Nanobody mutations against Erwinia TonB

Target, protein TonB from Erwinia: MKILLLLLAITATCPAHADTHGIRYPDRAEQLRITGHAKVLYDIGEDGLVKNIRFTEAEPHYVFEREIVKGMKRWKFEEHHPRKDVPHEFTFASK

Starting nanobody, numbered sequentially along the chain: QVQLQESGGGLVQAGGSLRLSCAASGTTFLFSNAGWYRQAPGKEREFVATIDLVDDTNYADSVKGRFTISRDNAKNTVYLQMNSLKPEDTAVYYCAVEDPYSLGTPYWGQGTQVTVSS

Predicted structure:
Amino acid sequence: MKILLLLLAITATCPAHADTHGIRYPDRAEQLRITGHAKVLYDIGEDGLVKNIRFTEAEPHYVFEREIVKGMKRWKFEEHHPRKDVPHEFTFASK
Amino acid sequence: QVQLQESGGGLVQAGGSLRLSCAASGTTFLFSNAGWYRQAPGKEREFVATIDLVDDTNYADSVKGRFTISRDNAKNTVYLQMNSLKPEDTAVYYCAVEDPYSLGTPYWGQGTQVTVSS
Repeated sequence: MKILLLLLAITATCPAHADTHGIRYPDRAEQLRITGHAKVLYDIGEDGLVKNIRFTEAEPHYVFEREIVKGMKRWKFEEHHPRKDVPHEFTFASK
Repeated sequence: QVQLQESGGGLVQAGGSLRLSCAASGTTFLFSNAGWYRQAPGKEREFVATIDLVDDTNYADSVKGRFTISRDNAKNTVYLQMNSLKPEDTAVYYCAVEDPYSLGTPYWGQGTQVTVSS
């Protein structure tokens, strides 16, 4: 639910740390003020975990992918509701 | 162009150890999923081990506890440490790499022969 994510984002105002579904900003990219975006497709398994992460777009390449995968592996969805080819877009903006 | 070169195969007595190496050019293991597969004569190619781009590993049941996959990002190389080798481990071992933008189309090495004698 987007309302629930908004409440978690308000309580977790530290932008460099993961929240329930958050992705960390890579340290070197933050230091160098590199921004970007990425688009993925992923599946949700029976156990509610993210599987089969595939990148369909990333700009720049080879900057954000590791932190995206690390973060998405911590995501948890409702068990017994598998889904395939779920899209997601990430935006990385430095402050 | 992605190129993979396996090395470290050979003949070994049962109970012995070998370490396979897979050096890559044209891509980097730092941003890729990598794996080892094997094929015995007259058999289908089978999964042995994988390591993903965040270093999570997975193993076939037949090799768990005996084989270890790892990578050295500085040398752009993936390893398979094979301990407690058995005659049924005899096969050609193939390295595979899948970059994060591939939709399931891996690049393969030429293979290296491992032969375990009793």

All structures and effects described here are computational predictions, not measurements.

Round 1. What does V54F, in the nanobody's CDR2, do to the starting design? Result: It is predicted to weaken binding. Neither version settles into a reliable pose, so contacts cannot explain the difference. The starting design remains the running best.

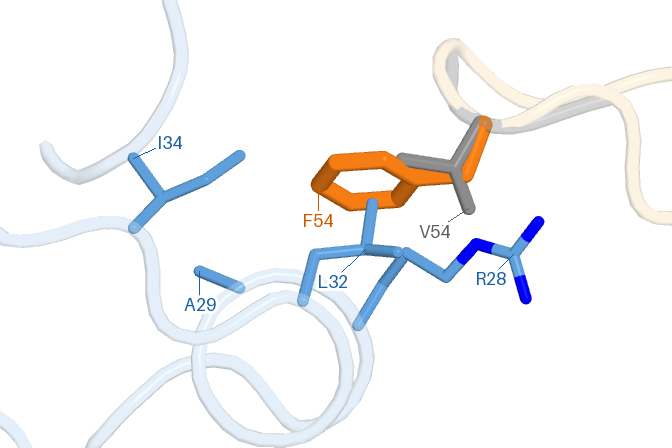
V54F near target R28, L32 and I34, with the old binder laid onto the new pose, the old side chain gray, the new one orange and target residues blue. Each close-up shows one of several predicted models, with close polar atoms joined by dashes; the text goes by what most predictions agree on, which may be fewer bonds.

Round 2. How does F31Y/P100I, in CDR1 and CDR3, fare? Result: Predicted binding is stronger, and both mutations are kept. A defined pose appears, with Y31 packing on target Y62 and hydrogen-bonding to its backbone. I100 packs on target F55 and E65 and forms a backbone-to-backbone hydrogen bond with F55. Isoleucine has the backbone NH that proline lacks, which may help, but neither mutation is tested alone.

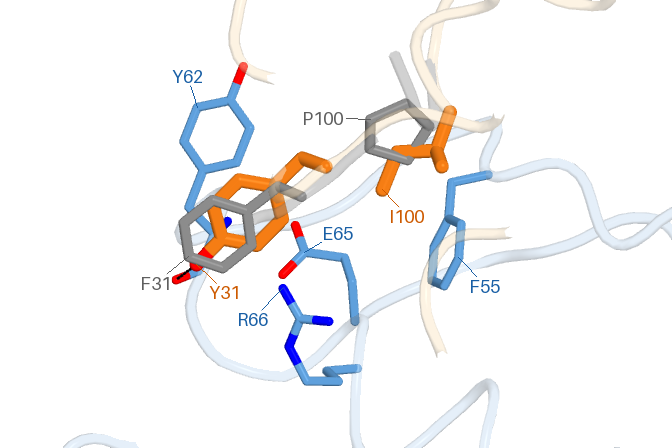
F31Y/P100I with target F55, Y62, E65 and R66.

Round 3. What happens with Y31P/L53F, in CDR1 and CDR2? Result: The variant is expected to be a weaker binder and is set aside. Y31 lay against target Y62, while L53 packed on target V69 and hydrogen-bonded through its backbone to R66. The pose now becomes uncertain, perhaps from losing the ring at 31, crowding at 53, or both.

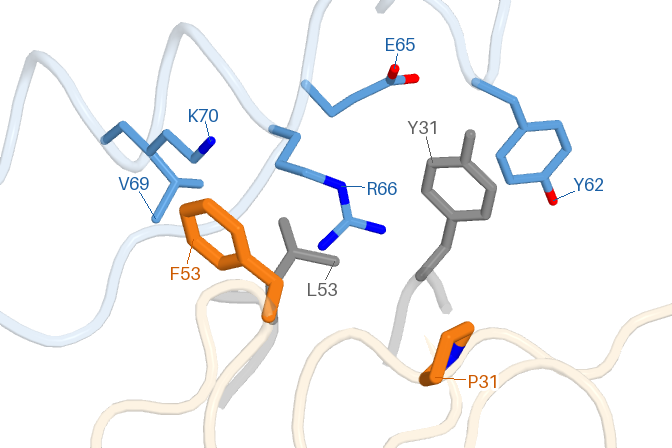
Y31P/L53F laid onto the earlier pose, with target Y62, R66 and V69.

Round 4. Does the isomer swap L53I matter? Result: It is predicted to strengthen binding and joins the running best. Isoleucine keeps the backbone hydrogen bond to target R66 and the packing on V69, and now packs on R66 too. Branching closer to the backbone seems to suit this face of the target helix.

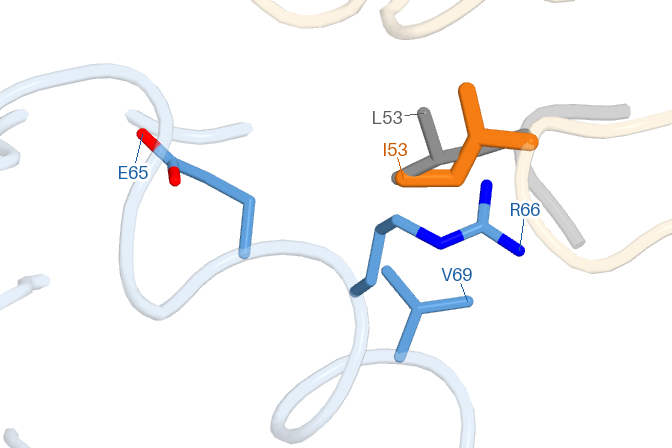
L53I with target E65, R66 and V69.

Round 5. What does removing a CDR1 side chain with L30G do? Result: This is predicted to be advantageous and is carried forward. L30 only grazed target R66, whereas G30 hydrogen-bonds to it through the backbone. Binder Y31 also gains a hydrogen bond to R66, and binder T28 packs on target Y62. Binder R71 no longer sits close to R66, which probably eases repulsion between the positive charges.

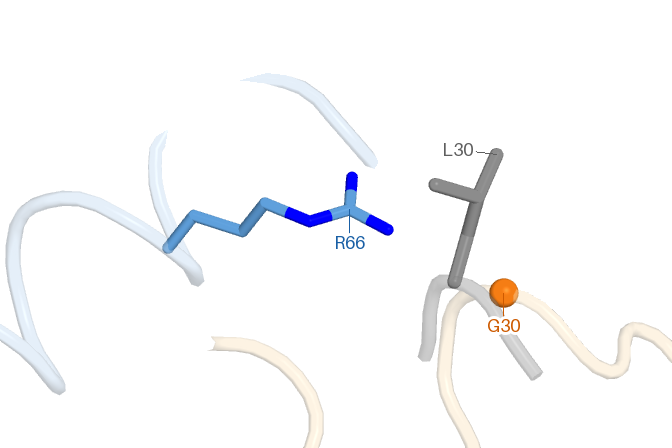
L30G with target R66.

Round 6. What comes of Y31F/E98T, in CDR1 and CDR3? Result: The variant is predicted to bind more tightly and becomes the running best. F31 gives up tyrosine's hydrogen bonds to target Y62 and R66 but still packs on Y62, E65 and R66, suggesting that the ring matters more than the hydroxyl. Binder position 98 has no lasting target contact before or after, so the contacts leave the gain unexplained.

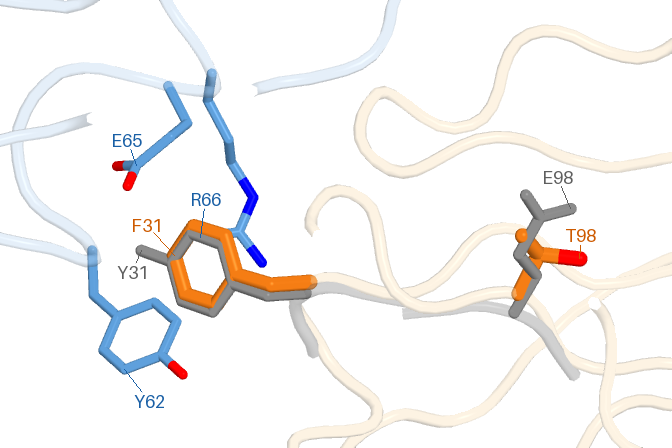
Y31F/E98T with target Y62, E65 and R66.

Round 7. How does CDR1 respond to G30P/F31W? Result: Predicted binding is stronger, and the pair is adopted. P30 retains the backbone hydrogen bond to target R66, and W31 packs on the same Y62, E65 and R66. Proline may stiffen the loop and tryptophan may cover more surface, though their contributions cannot be separated.

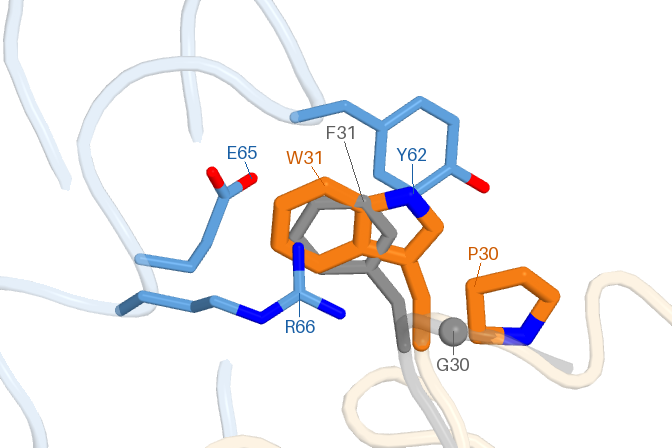
G30P/F31W with target Y62, E65 and R66.

Round 8. What if P30L restores the original leucine? Result: It is predicted to weaken binding, so proline stays. The backbone hydrogen bond to target R66 survives, but binder R71 again lies near R66. Both comparisons involving leucine show this like-charge pairing, suggesting that position 30 influences how CDR1 and its surroundings sit against the target.

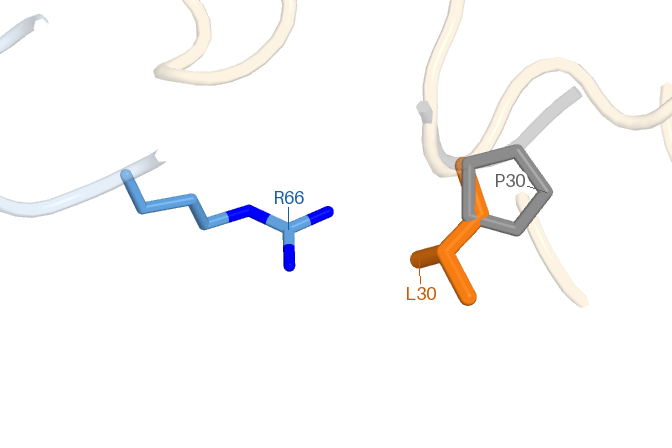
P30L with target R66.

Round 9. What is the effect of G104P in CDR3? Result: The variant is predicted to bind more weakly and is dropped. G104 brushed target R54, while proline makes no steady contact. So small a loss explains little, and the loop may need glycine's flexibility here.

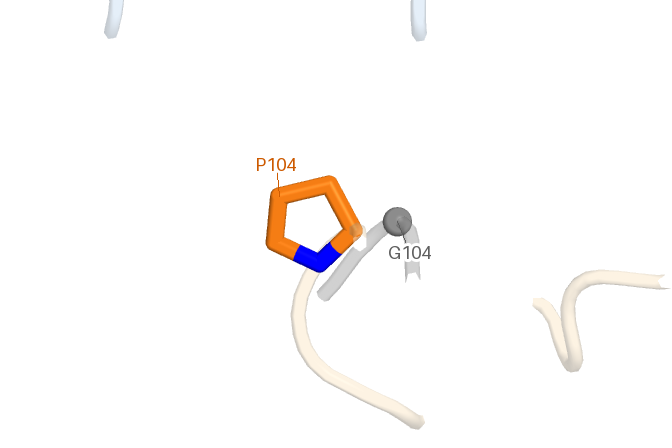
G104P, with no target residue close enough to be drawn.

Round 10. How does I53Q/Y101K, in CDR2 and CDR3, compare? Result: It is predicted to be severely damaging and is not kept. I53 packed on target E65, R66 and V69. Y101 packed on target F55, A58, H61, Y62 and E65, and hydrogen-bonded to E65. With flexible polar side chains at both positions, no dependable pose remains, probably because they cannot reproduce that packing.

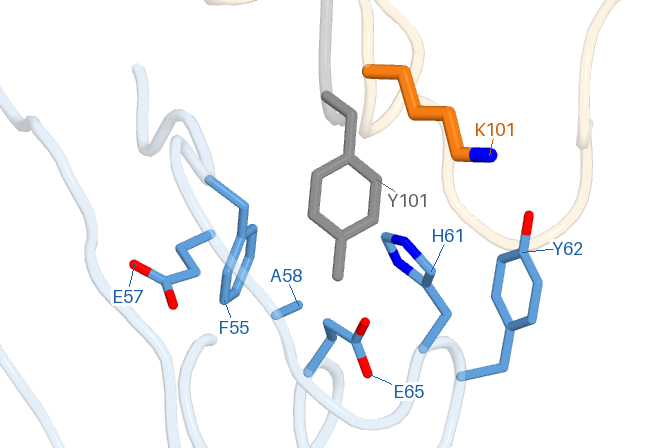
Y101K with target F55, A58, H61, Y62 and E65.

Round 11. What about D52Y/Y101R, in the same two loops? Result: Predicted binding is far weaker, leaving the running best unchanged. Tyrosine cannot replace the salt bridge from D52 to target K73. Arginine at 101 could in principle pair with target E65, but it removes a well-packed ring. The model finds no convincing pose, and either mutation could be responsible.

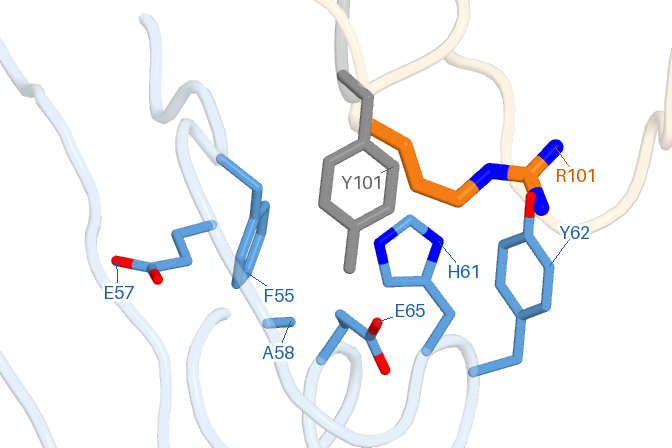
Y101R laid onto the earlier pose, with target F55, H61, Y62 and E65.

Round 12. What does a negative charge do in CDR2, with V54E? Result: This is expected to be a much weaker binder and is discarded. Valine packed on target R66, V69, K70 and K73. Glutamate forms a salt bridge with R66 but loses the packing on both lysines, and binder I53 loses contact with target E65. Despite its positive charges, this patch appears to favor a nonpolar group against the hydrocarbon stems of its side chains.

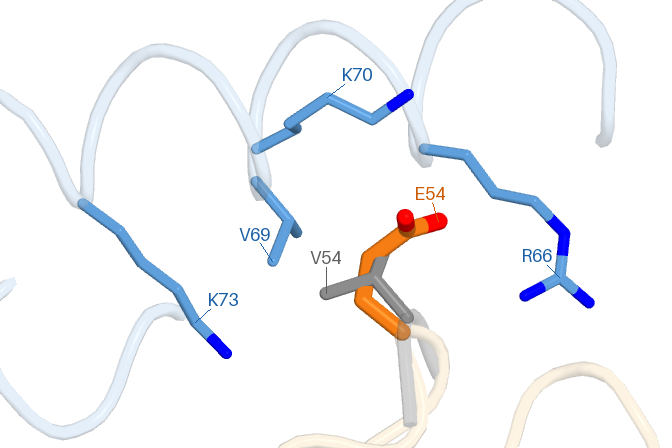
V54E with target R66, V69, K70 and K73.

Round 13. Where does I53N/L103Q, in CDR2 and CDR3, lead? Result: It is predicted to weaken binding greatly, and neither mutation is retained. The pose is no longer reliable. L103 only skimmed target R54, F55 and T56, so losing I53's packing on the target helix is the likelier cause, although this round does not isolate it.

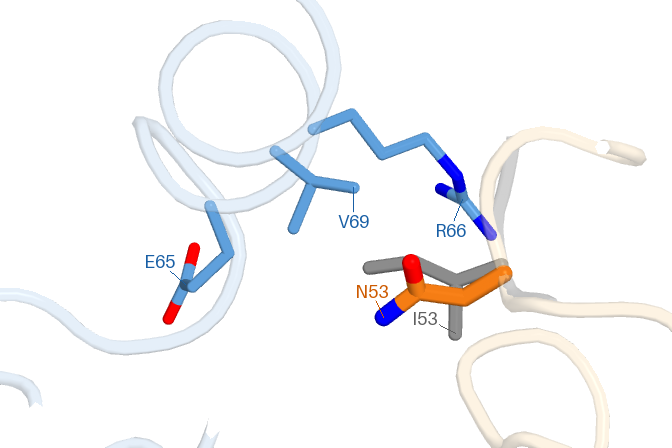
I53N laid onto the earlier pose, with target E65, R66 and V69.

Round 14. What does Y101E do on its own? Result: Predicted binding is weaker, and tyrosine stays. Glutamate packs on target H61 and Y62 and hydrogen-bonds to H61, but loses F55 and A58. It also places a negative charge beside target E65, where tyrosine made a hydrogen bond. Binder D99 gains packing and a hydrogen bond with target Y62, apparently too little to compensate.

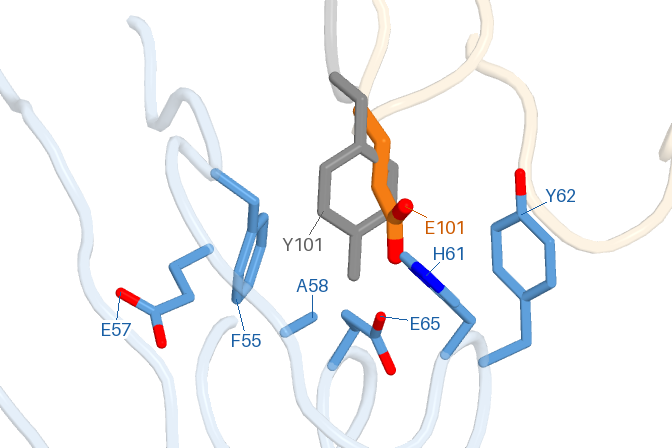
Y101E with target F55, A58, H61, Y62 and E65.

Round 15. How does CDR3 take Y101T/G104D? Result: The variant is predicted to bind more weakly and is passed over. The short threonine reaches only target H61 and Y62, and D104 has no stable contact. Binder D99 and I100 gain contacts with Y62, but I100 loses its backbone bond to target F55, and binder I53 its packing on V69. The interface seems to shift, with either mutation a possible cause.

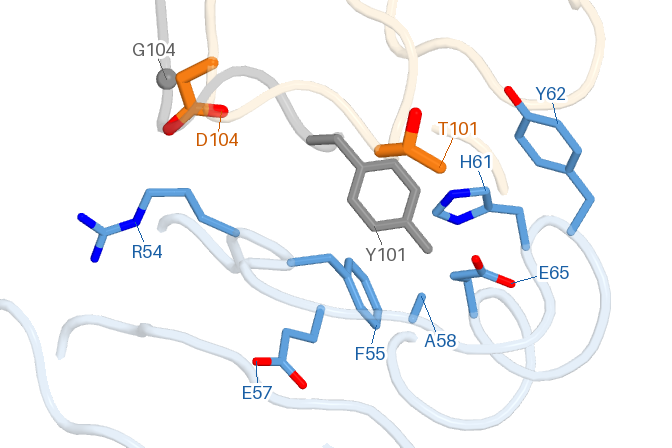
Y101T/G104D with target R54, F55, H61, Y62 and E65.

Round 16. What follows from the smaller side chains of D52T/Y101A? Result: They are predicted to be highly damaging together and are left out. Threonine has no charge to pair with target K73, and alanine lacks the ring that lay between target F55 and Y62. The pose becomes uncertain, plausibly because both loops lose a foothold.

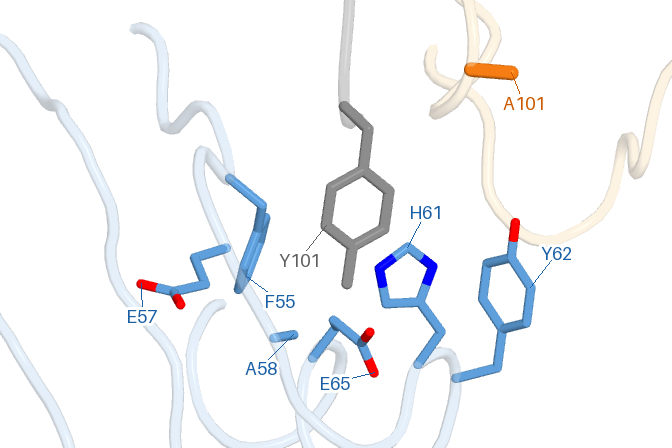
Y101A laid onto the earlier pose, with target F55, H61, Y62 and E65.

Round 17. What is the outcome of I53L/D56F in CDR2? Result: Predicted binding is much weaker, and the running best stands. L53 keeps its contacts with target R66 and V69 but loses E65. F56 still packs on target K73, without aspartate's salt bridge. Leucine already trailed isoleucine in round 4, and the missing charge pair probably adds to the loss.

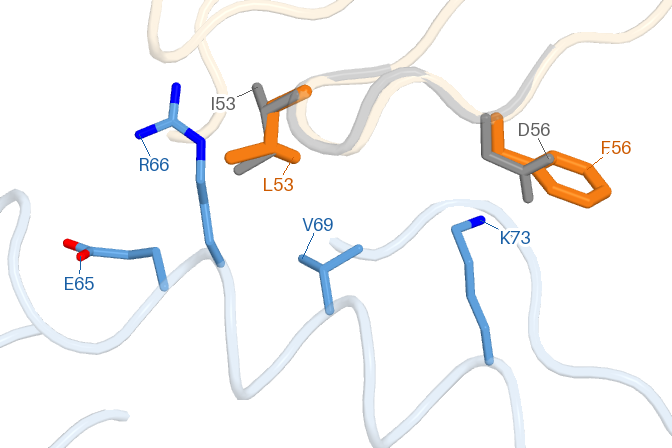
I53L/D56F with target E65, R66, V69 and K73.

The overall best is the round 7 design, which carries L30P/F31W/L53I/E98T/P100I and is predicted to bind far more tightly than the start, in a well-defined pose.

Final nanobody: QVQLQESGGGLVQAGGSLRLSCAASGTTFPWSNAGWYRQAPGKEREFVATIDIVDDTNYADSVKGRFTISRDNAKNTVYLQMNSLKPEDTAVYYCAVTDIYSLGTPYWGQGTQVTVSS

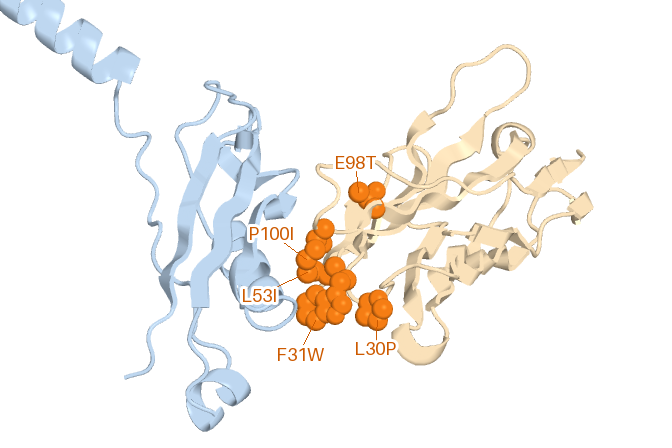
The final complex, with the target pale blue, the binder pale orange and side chains that differ from the start as orange spheres.

The predictions favor a binder that packs along the target helix from E65 to K73 and reaches the neighboring Y62 loop and F55 strand. In CDR1, they favor an aromatic ring at 31 against target Y62, E65 and R66, with proline or glycine at 30 presenting its backbone to R66. In CDR2, they favor compact, branched hydrophobic side chains, I53 and V54, flanked by D52 and D56, which both pair with target K73. The aspartates were only replaced alongside other mutations, so their individual value is less certain. In CDR3, I100 bonds to the backbone of target F55, while Y101 combines broad packing with a hydrogen bond to E65.

The predictions disfavor leucine at binder position 30, glutamate or phenylalanine at 54, and proline at 104. Every variant with a polar residue at 53 or without tyrosine at 101 also fares worse. On this surface, a new charge pair or hydrogen bond is not expected to make up for lost packing.